Designing a nanobody against an MmcQ/YjbR family DNA-binding protein

How does a binder cover greasy side chains when charged ones lie right beside them? That is the problem posed by this largely helical site on an MmcQ/YjbR family DNA-binding protein, where leucines and a valine share the surface with acidic residues and arginines. Burying hydrocarbon is generally favorable, but taking water away from a charge is costly unless a suitable partner replaces it.

Target sequence: MPPRALSRVRKLCLALPEAHEVEAWGEPTFRVRNKLFAMYADANNHHGGGRPAVWCKAAPVNQELLVRAAPERYFVPPYVGPSGWVGVYVDGSADWSELEDLLRDGYLLAAPPKLRALLDAPVSPGRKTRPLSRARKTR

Starting nanobody, 116 residues: QLQLVESGGGLVQAGGSMRLSCAASGSLSGYVVGWHRQAPGKQRELVAAILNHVTAYDDSVKGRFTISRDNTKNTVYLQMNSLKVEDTAVYYCARSVRGYSRFGYWGQGTQVTVSS

This is the structural model for those sequences.
Amino acid sequence: MPPRALSRVRKLCLALPEAHEVEAWGEPTFRVRNKLFAMYADANNHHGGGRPAVWCKAAPVNQELLVRAAPERYFVPPYVGPSGWVGVYVDGSADWSELEDLLRDGYLLAAPPKLRALLDAPVSPGRKTRPLSRARKTR
Amino acid sequence: QLQLVESGGGLVQAGGSMRLSCAASGSLSGYVVGWHRQAPGKQRELVAAILNHVTAYDDSVKGRFTISRDNTKNTVYLQMNSLKVEDTAVYYCARSVRGYSRFGYWGQGTQVTVSS
């Protein structure tokens, strides 16, 4: 029987439009249109650091904030970490509401525009926004 | 398209408190929202950031400032306590851009002036 954490990760990932599971590197991976957005790393996987974890696709600024704010819960995974991915421990103290948000965010980065539209609220048309003139890298 | 409107700035005595608000015209879920400040003659600096329920602070404001959000109002707050003259600046709310390491949507800013 799969671990309780893996079963829950599967439910969250596979509820997303056209999400599907593919085994890769001996681990469950979750994809949309063959683009990877999550991977489960069980406790015995050398990439998981001895604790079960999910590697979630994320924006680099999100990774930086999460790891800075709560390094006991979030880490930079190998291989995909330089691209902004974040590892999330899913042992007994996991915050499943936060993980659901992170998995959805990762899916939205991987999914094509039509599938993203199924999850995003439409932006109100016809209103001019203020000019975007200053961007600043977070730390 | 996305609009951010800051409010709550003004004049306050050193040691006082003030709360800034950043009202968004759209969802902030899944995006980092940051409060930034720019004092005269200085570069704009990030002082506090929030992603969903996770927060981080610049060391200069840690313990004095608290960032929070109200999802039902699409609003992010900055509670500023024990204010110092050095906190005098224009404060900007900004939201990150999907998939990037930067903030791309900015408010007009609100002035905070701390008098001694």

All structures and binding effects described here are inferred by computation, and none has been measured. Residues are numbered sequentially along each chain, without an antibody numbering scheme. Each round edits the incumbent, the best design so far, in one of its binding loops: CDR1, CDR2 or CDR3.

1. Problem: G99 in the binder's CDR3 only grazes target A59, P60 and L109. Would you keep the G99L variant or drop it? Solution: Drop it; predicted binding suffers. The variant cannot be placed on the target with confidence, so its contacts are unknown. Glycine needs little room and allows unusual backbone angles, and either property might matter here.

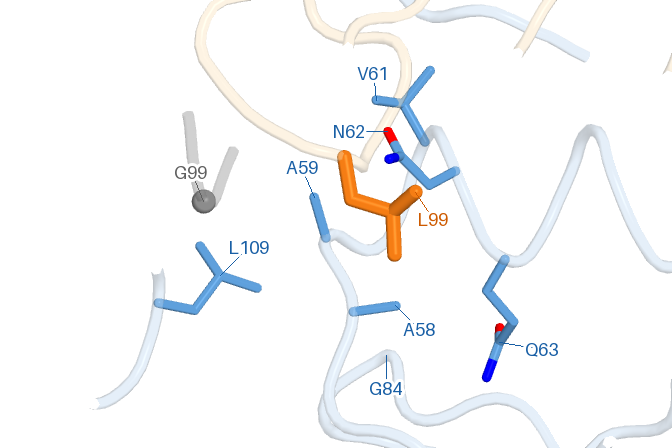
G99L is laid onto the incumbent's pose near target A59, V61, N62 and L109, with the old residue gray, the new one orange and the target's residues blue, as in all the close-ups. Each close-up shows one of several predicted models, with close polar atoms joined by dashes; the text counts only contacts that most of the models share.

2. Problem: G99S puts a small polar side chain at the same position, at the fringe of target A59, P60 and L109. How would you summarise the consequence for binding? Solution: Greatly reduced binding is predicted, and the incumbent stays. Again no reliable pose emerges. Since even serine is poorly tolerated, bulk alone is an unlikely explanation, and the loop may depend on glycine's backbone freedom.

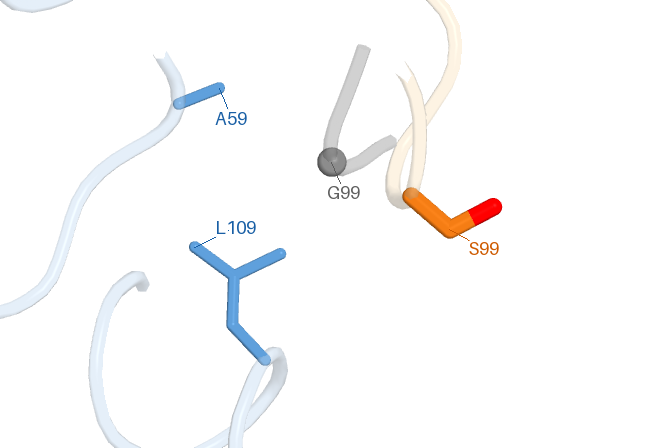
G99S is shown with target A59 and L109.

3. Problem: Binder F103, in CDR3, has no lasting contact with the target. Should the F103Y variant bind worse than the incumbent? Solution: No, it is expected to bind about as well, and the edit is not carried forward. The tyrosine rests against target V61, but this added contact apparently brings little net benefit.

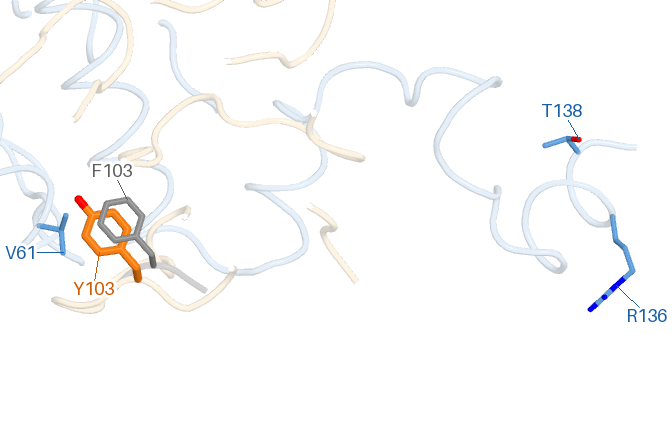
F103Y is shown with target V61, R136 and T138.

4. Problem: G30 in the binder's CDR1 hydrogen-bonds through its backbone to target N62. How would G30Y change the interaction? Solution: It would weaken it, according to the prediction, so glycine stays. The nanobody adopts a different pose in which Y30 finds no stable partner. A large ring may be incompatible with the close approach that the backbone bond requires.

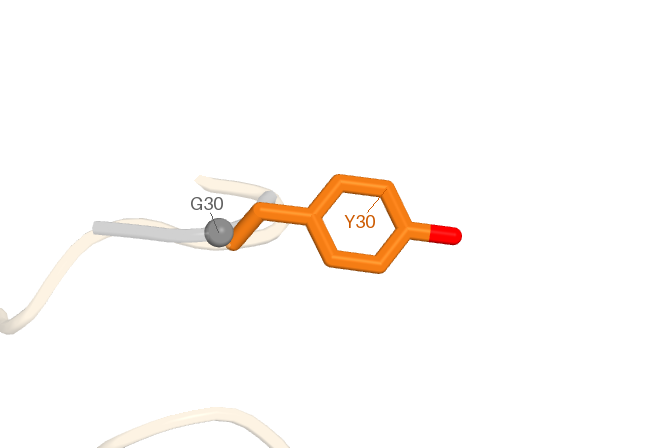
G30Y is shown with the old binder laid onto the new pose and no target residue near enough to draw.

5. Problem: Binder D58, in CDR2, lightly brushes target R68. What does D58T do to binding? Solution: Nothing notable; computed binding holds steady, and the incumbent remains. The pose is different, with threonine just reaching target V61. Losing the negative charge costs little, which suggests that the aspartate gains little from the nearby arginine.

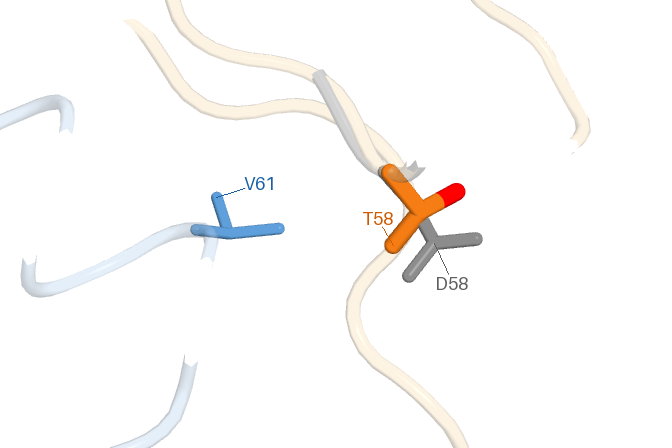
D58T is shown near target V61, with the old binder laid onto the new pose.

6. Problem: Y100 in the binder's CDR3 skims target A59, P60 and V61. Would you keep Y100V or drop it? Solution: Either way; predicted binding hardly shifts, so the incumbent keeps its place. Valine skims the same residues, while binder H53 stops packing against target E98. Neither the ring at 100 nor that histidine contact seems essential.

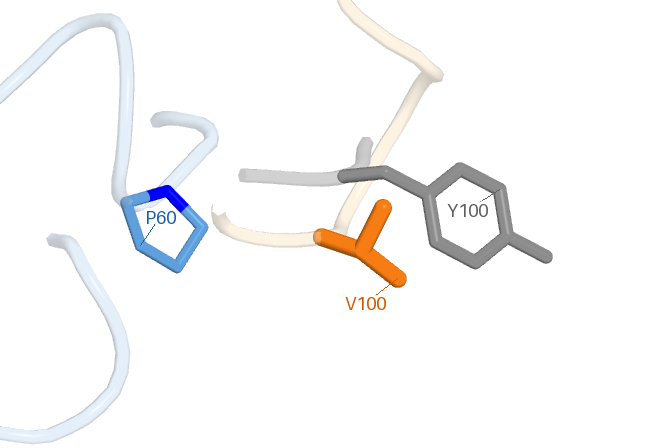
Y100V is shown beside target P60.

7. Problem: In the binder's CDR2, N52 makes only glancing contact with target E98, D101 and D105, as D58 does with target R68. How would you sum up the effect of N52Y/D58W? Solution: Greatly enhanced binding is predicted, and this variant becomes the incumbent. The pose shifts. Y52 lies against target E98, D101 and L102 and hydrogen-bonds to D105, while W58 packs against target R68. Binder H53 gains a hydrogen bond to target E98, and binder A56 loses its packing with R68. Tyrosine plausibly suits this patch because its ring covers hydrocarbon while its hydroxyl can donate to a carboxylate, and tryptophan offers arginine a broad aromatic face. The edits arrive together, so neither can take the credit alone.

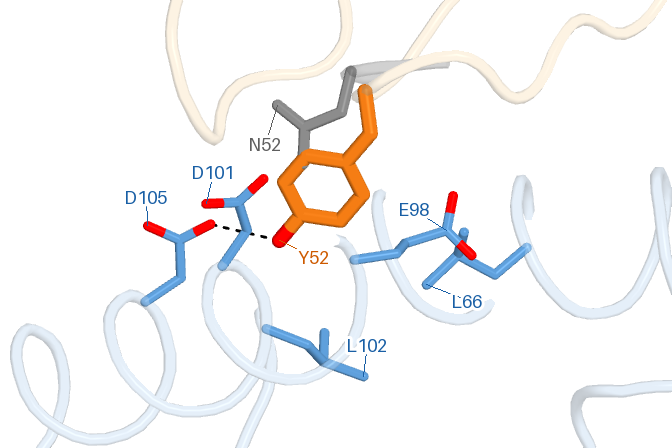
N52Y is shown among target L66, E98, D101, L102 and D105.

8. Problem: Also in CDR2, binder H53 hydrogen-bonds to target D95 and E98 and leans on E98, while binder V54 sits against target L66. Should H53D/V54A bind worse than the incumbent? Solution: Yes, it is predicted to bind far worse, and it is set aside. In a different pose, D53 has no steady partner and A54 meets target R68 and A69. Aspartate may be repelled by the acidic patch, and alanine offers less surface to cover L66, but this round cannot separate those effects.

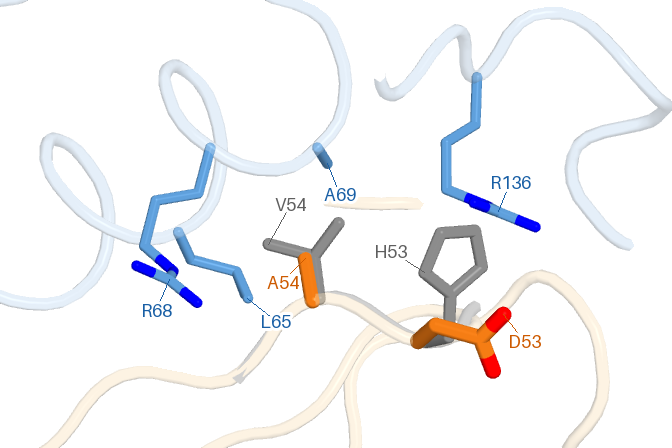
H53D/V54A is shown with target L65, R68, A69 and R136, the old binder laid onto the new pose.

9. Problem: H53G removes the binder side chain that bonds to target D95 and E98. What does it do to binding? Solution: Nothing notable; modelled binding is about level, and the incumbent keeps its histidine. Glycine scarcely reaches target E98, and binder Y52 loses its packing there too. The histidine's hydrogen bonds appear dispensable, perhaps because water serves those carboxylates about as well. Their loss alone is therefore unlikely to explain round 8.

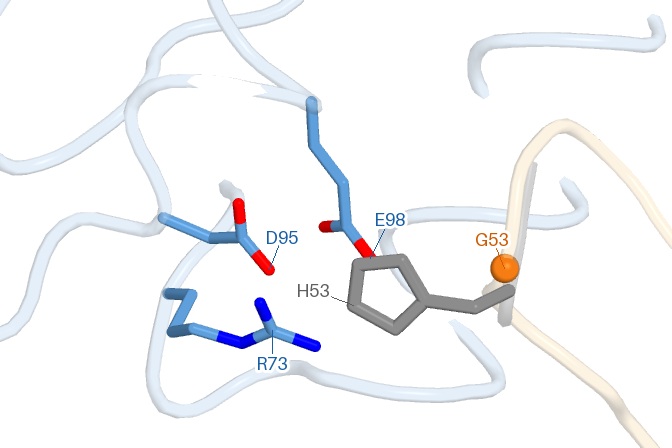
H53G is shown with target R73, D95 and E98.

10. Problem: Binder Y52 covers target E98, D101 and L102 and bonds to D105, while its neighbor H53 bonds to target D95 and E98. What does Y52N/H53D do to binding? Solution: It weakens predicted binding, and neither edit is kept. The pose changes, leaving both new residues without lasting target contacts. The cause could be the missing ring, a negative charge brought toward an acidic surface, or both.

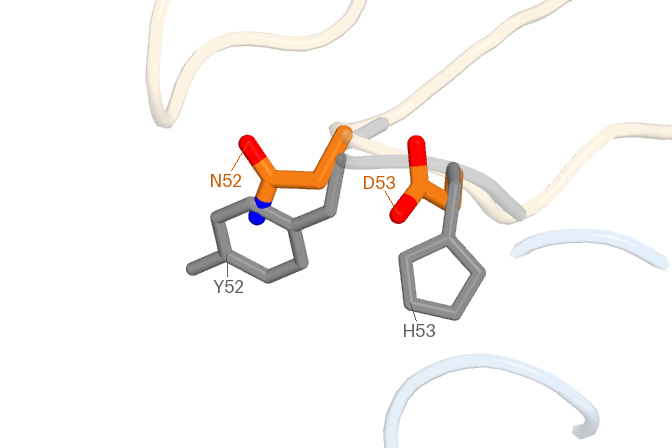
Y52N/H53D is shown with the old binder laid onto the new pose and no target residue within drawing range.

11. Problem: L51 in the binder's CDR2 nestles against target N62, L65 and L66, and Y52 spans target E98, D101, L102 and D105. Would you keep L51I/Y52N or drop it? Solution: Drop it; computed binding suffers badly. There is no trustworthy pose from which to read contacts. Isoleucine is as greasy as leucine but branches closer to the backbone, so a poorer fit may compound the loss of tyrosine.

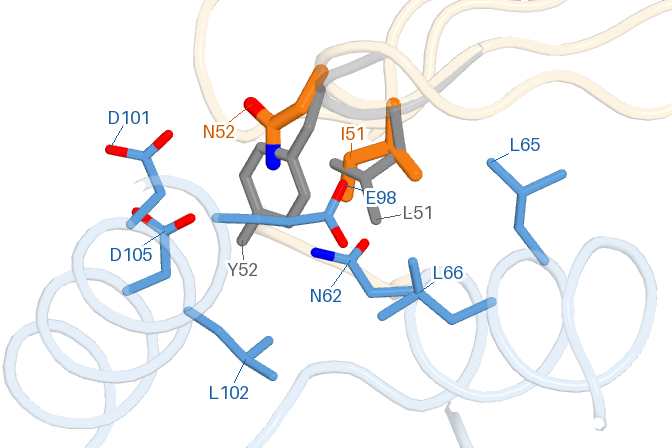
L51I/Y52N is laid onto the incumbent's pose beside target N62, L65, L66, E98, D101, L102 and D105.

12. Problem: L51T/V54W replaces the binder leucine that touches target N62, L65 and L66, along with the valine that shares L66. What, in brief, is the consequence? Solution: Sharply reduced binding is expected, and the incumbent stands. The pose is too uncertain for contacts to explain the result. Threonine may cover the target's leucines poorly, tryptophan may crowd them, or both may contribute.

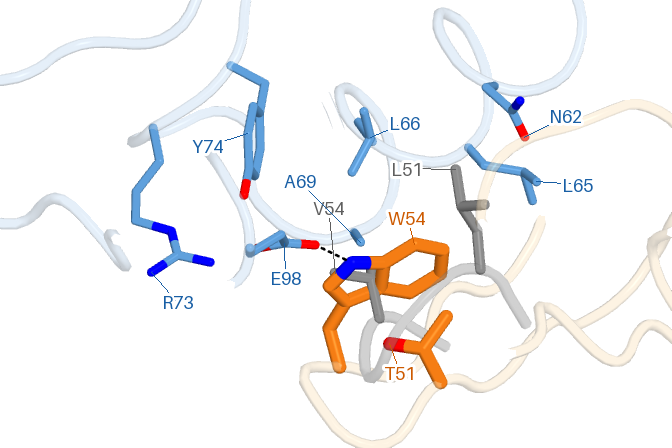
L51T/V54W is shown with target N62, L65, L66, A69, R73, Y74 and E98.

13. Problem: V97 in the binder's CDR3 makes no consistent contact with the target. Should V97D bind worse than the incumbent? Solution: No, it is predicted to bind better, and it becomes the new incumbent. Aspartate makes no consistent contact either. Next door, binder R98 loses both an unfavorable approach to target R116 and a salt bridge with target D120, while binder H53 loses its hydrogen bond to target E98. These mixed changes do not explain the gain, though an indirect effect on the loop's shape or charge is possible.

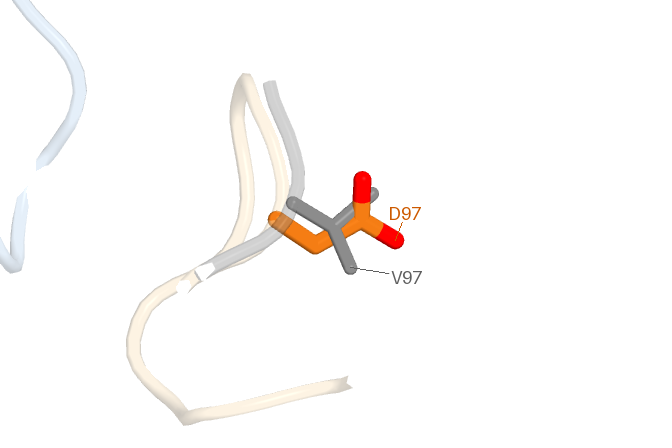
V97D is shown with no target residue close enough to appear.

14. Problem: In this incumbent, binder L51 packs against target N62 and L66. How would L51N change the interaction? Solution: It is predicted to weaken it greatly, so leucine stays. Binder N51 and Y52 both hydrogen-bond to target N62, and binder A56 settles against target R68 and A69. However, binder G30 loses its backbone bond to N62, and binder A49 comes off target L65. Asparagine is close to leucine in size, so the likely lesson is that new polar bonds cannot replace nonpolar packing here.

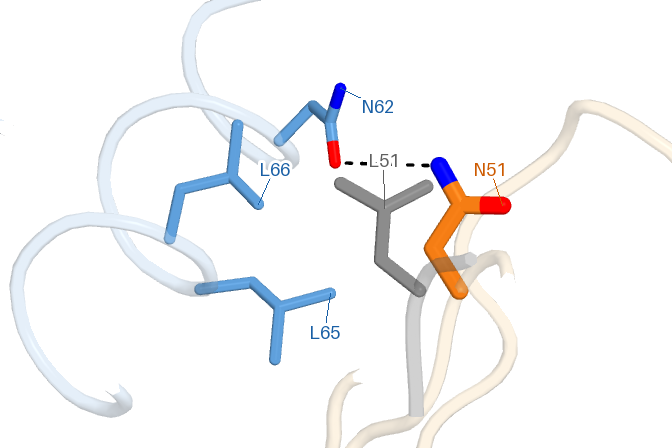
L51N is shown with target N62, L65 and L66.

15. Problem: In the binder's CDR1, S29 has no regular target partner, while the backbone of G30 bonds to target N62. What does S29K/G30K do to binding? Solution: It severely weakens modelled binding, and the incumbent is retained. K29 finds no partner, and K30 lies near the likewise positive target R104. Binder S101 gains packing against target P60, while binder R98 loses it at target L109. Repulsion may contribute, and round 4 suggests that giving up glycine at 30 could itself be costly, although a role for S29K cannot be excluded.

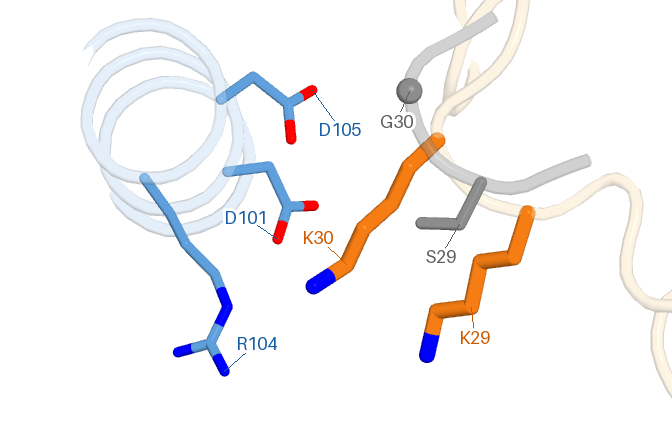
S29K/G30K is shown with target D101, R104 and D105.

The best design of the series carries N52Y/D58W/V97D and is predicted to bind far better than the start, with a confidently modelled interface.

Final sequence: QLQLVESGGGLVQAGGSMRLSCAASGSLSGYVVGWHRQAPGKQRELVAAILYHVTAYWDSVKGRFTISRDNTKNTVYLQMNSLKVEDTAVYYCARSDRGYSRFGYWGQGTQVTVSS

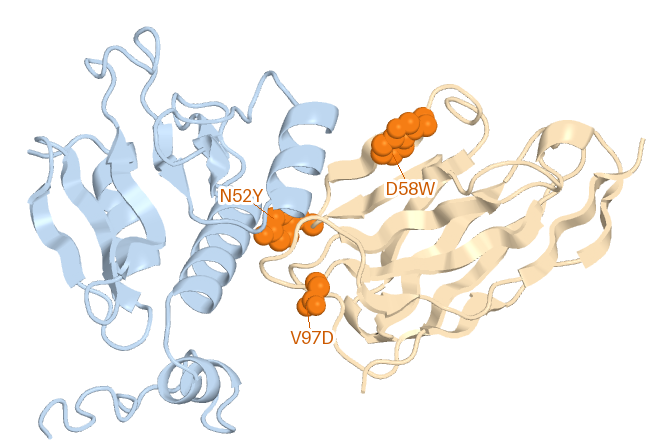
The whole final complex has the target in pale blue and the binder in pale orange, with the side chains changed by N52Y/D58W/V97D as orange spheres.

What does this target want from a binder? The predictions favor nonpolar cover for target V61, L65 and L66, supplied by binder V32, A49, L51 and V54, with the most direct evidence for leucine at 51. They also favor an aromatic pair in CDR2: tyrosine at 52, lying on target D101 and L102 and bonding to D105, together with tryptophan at 58 against target R68. In CDR3, binder S96 meets target V61 and binder R98 lies along target L108 and L109, though neither is tested by an edit. Glycine is preferred at binder position 30, whose backbone bonds to target N62, and at 99. Aspartate is preferred to valine at 97 for reasons that remain unclear.

Binder positions 100 and 103 tolerate the edits tried, and 53 tolerates glycine. The predictions argue against adding side chains at 30 or 99 and against making 51 polar. Less firmly, because the evidence comes from paired edits, they also discourage giving up the ring at 52, placing aspartate at 53 beside the target's acidic patch, or greatly changing the size of the side chain at 54.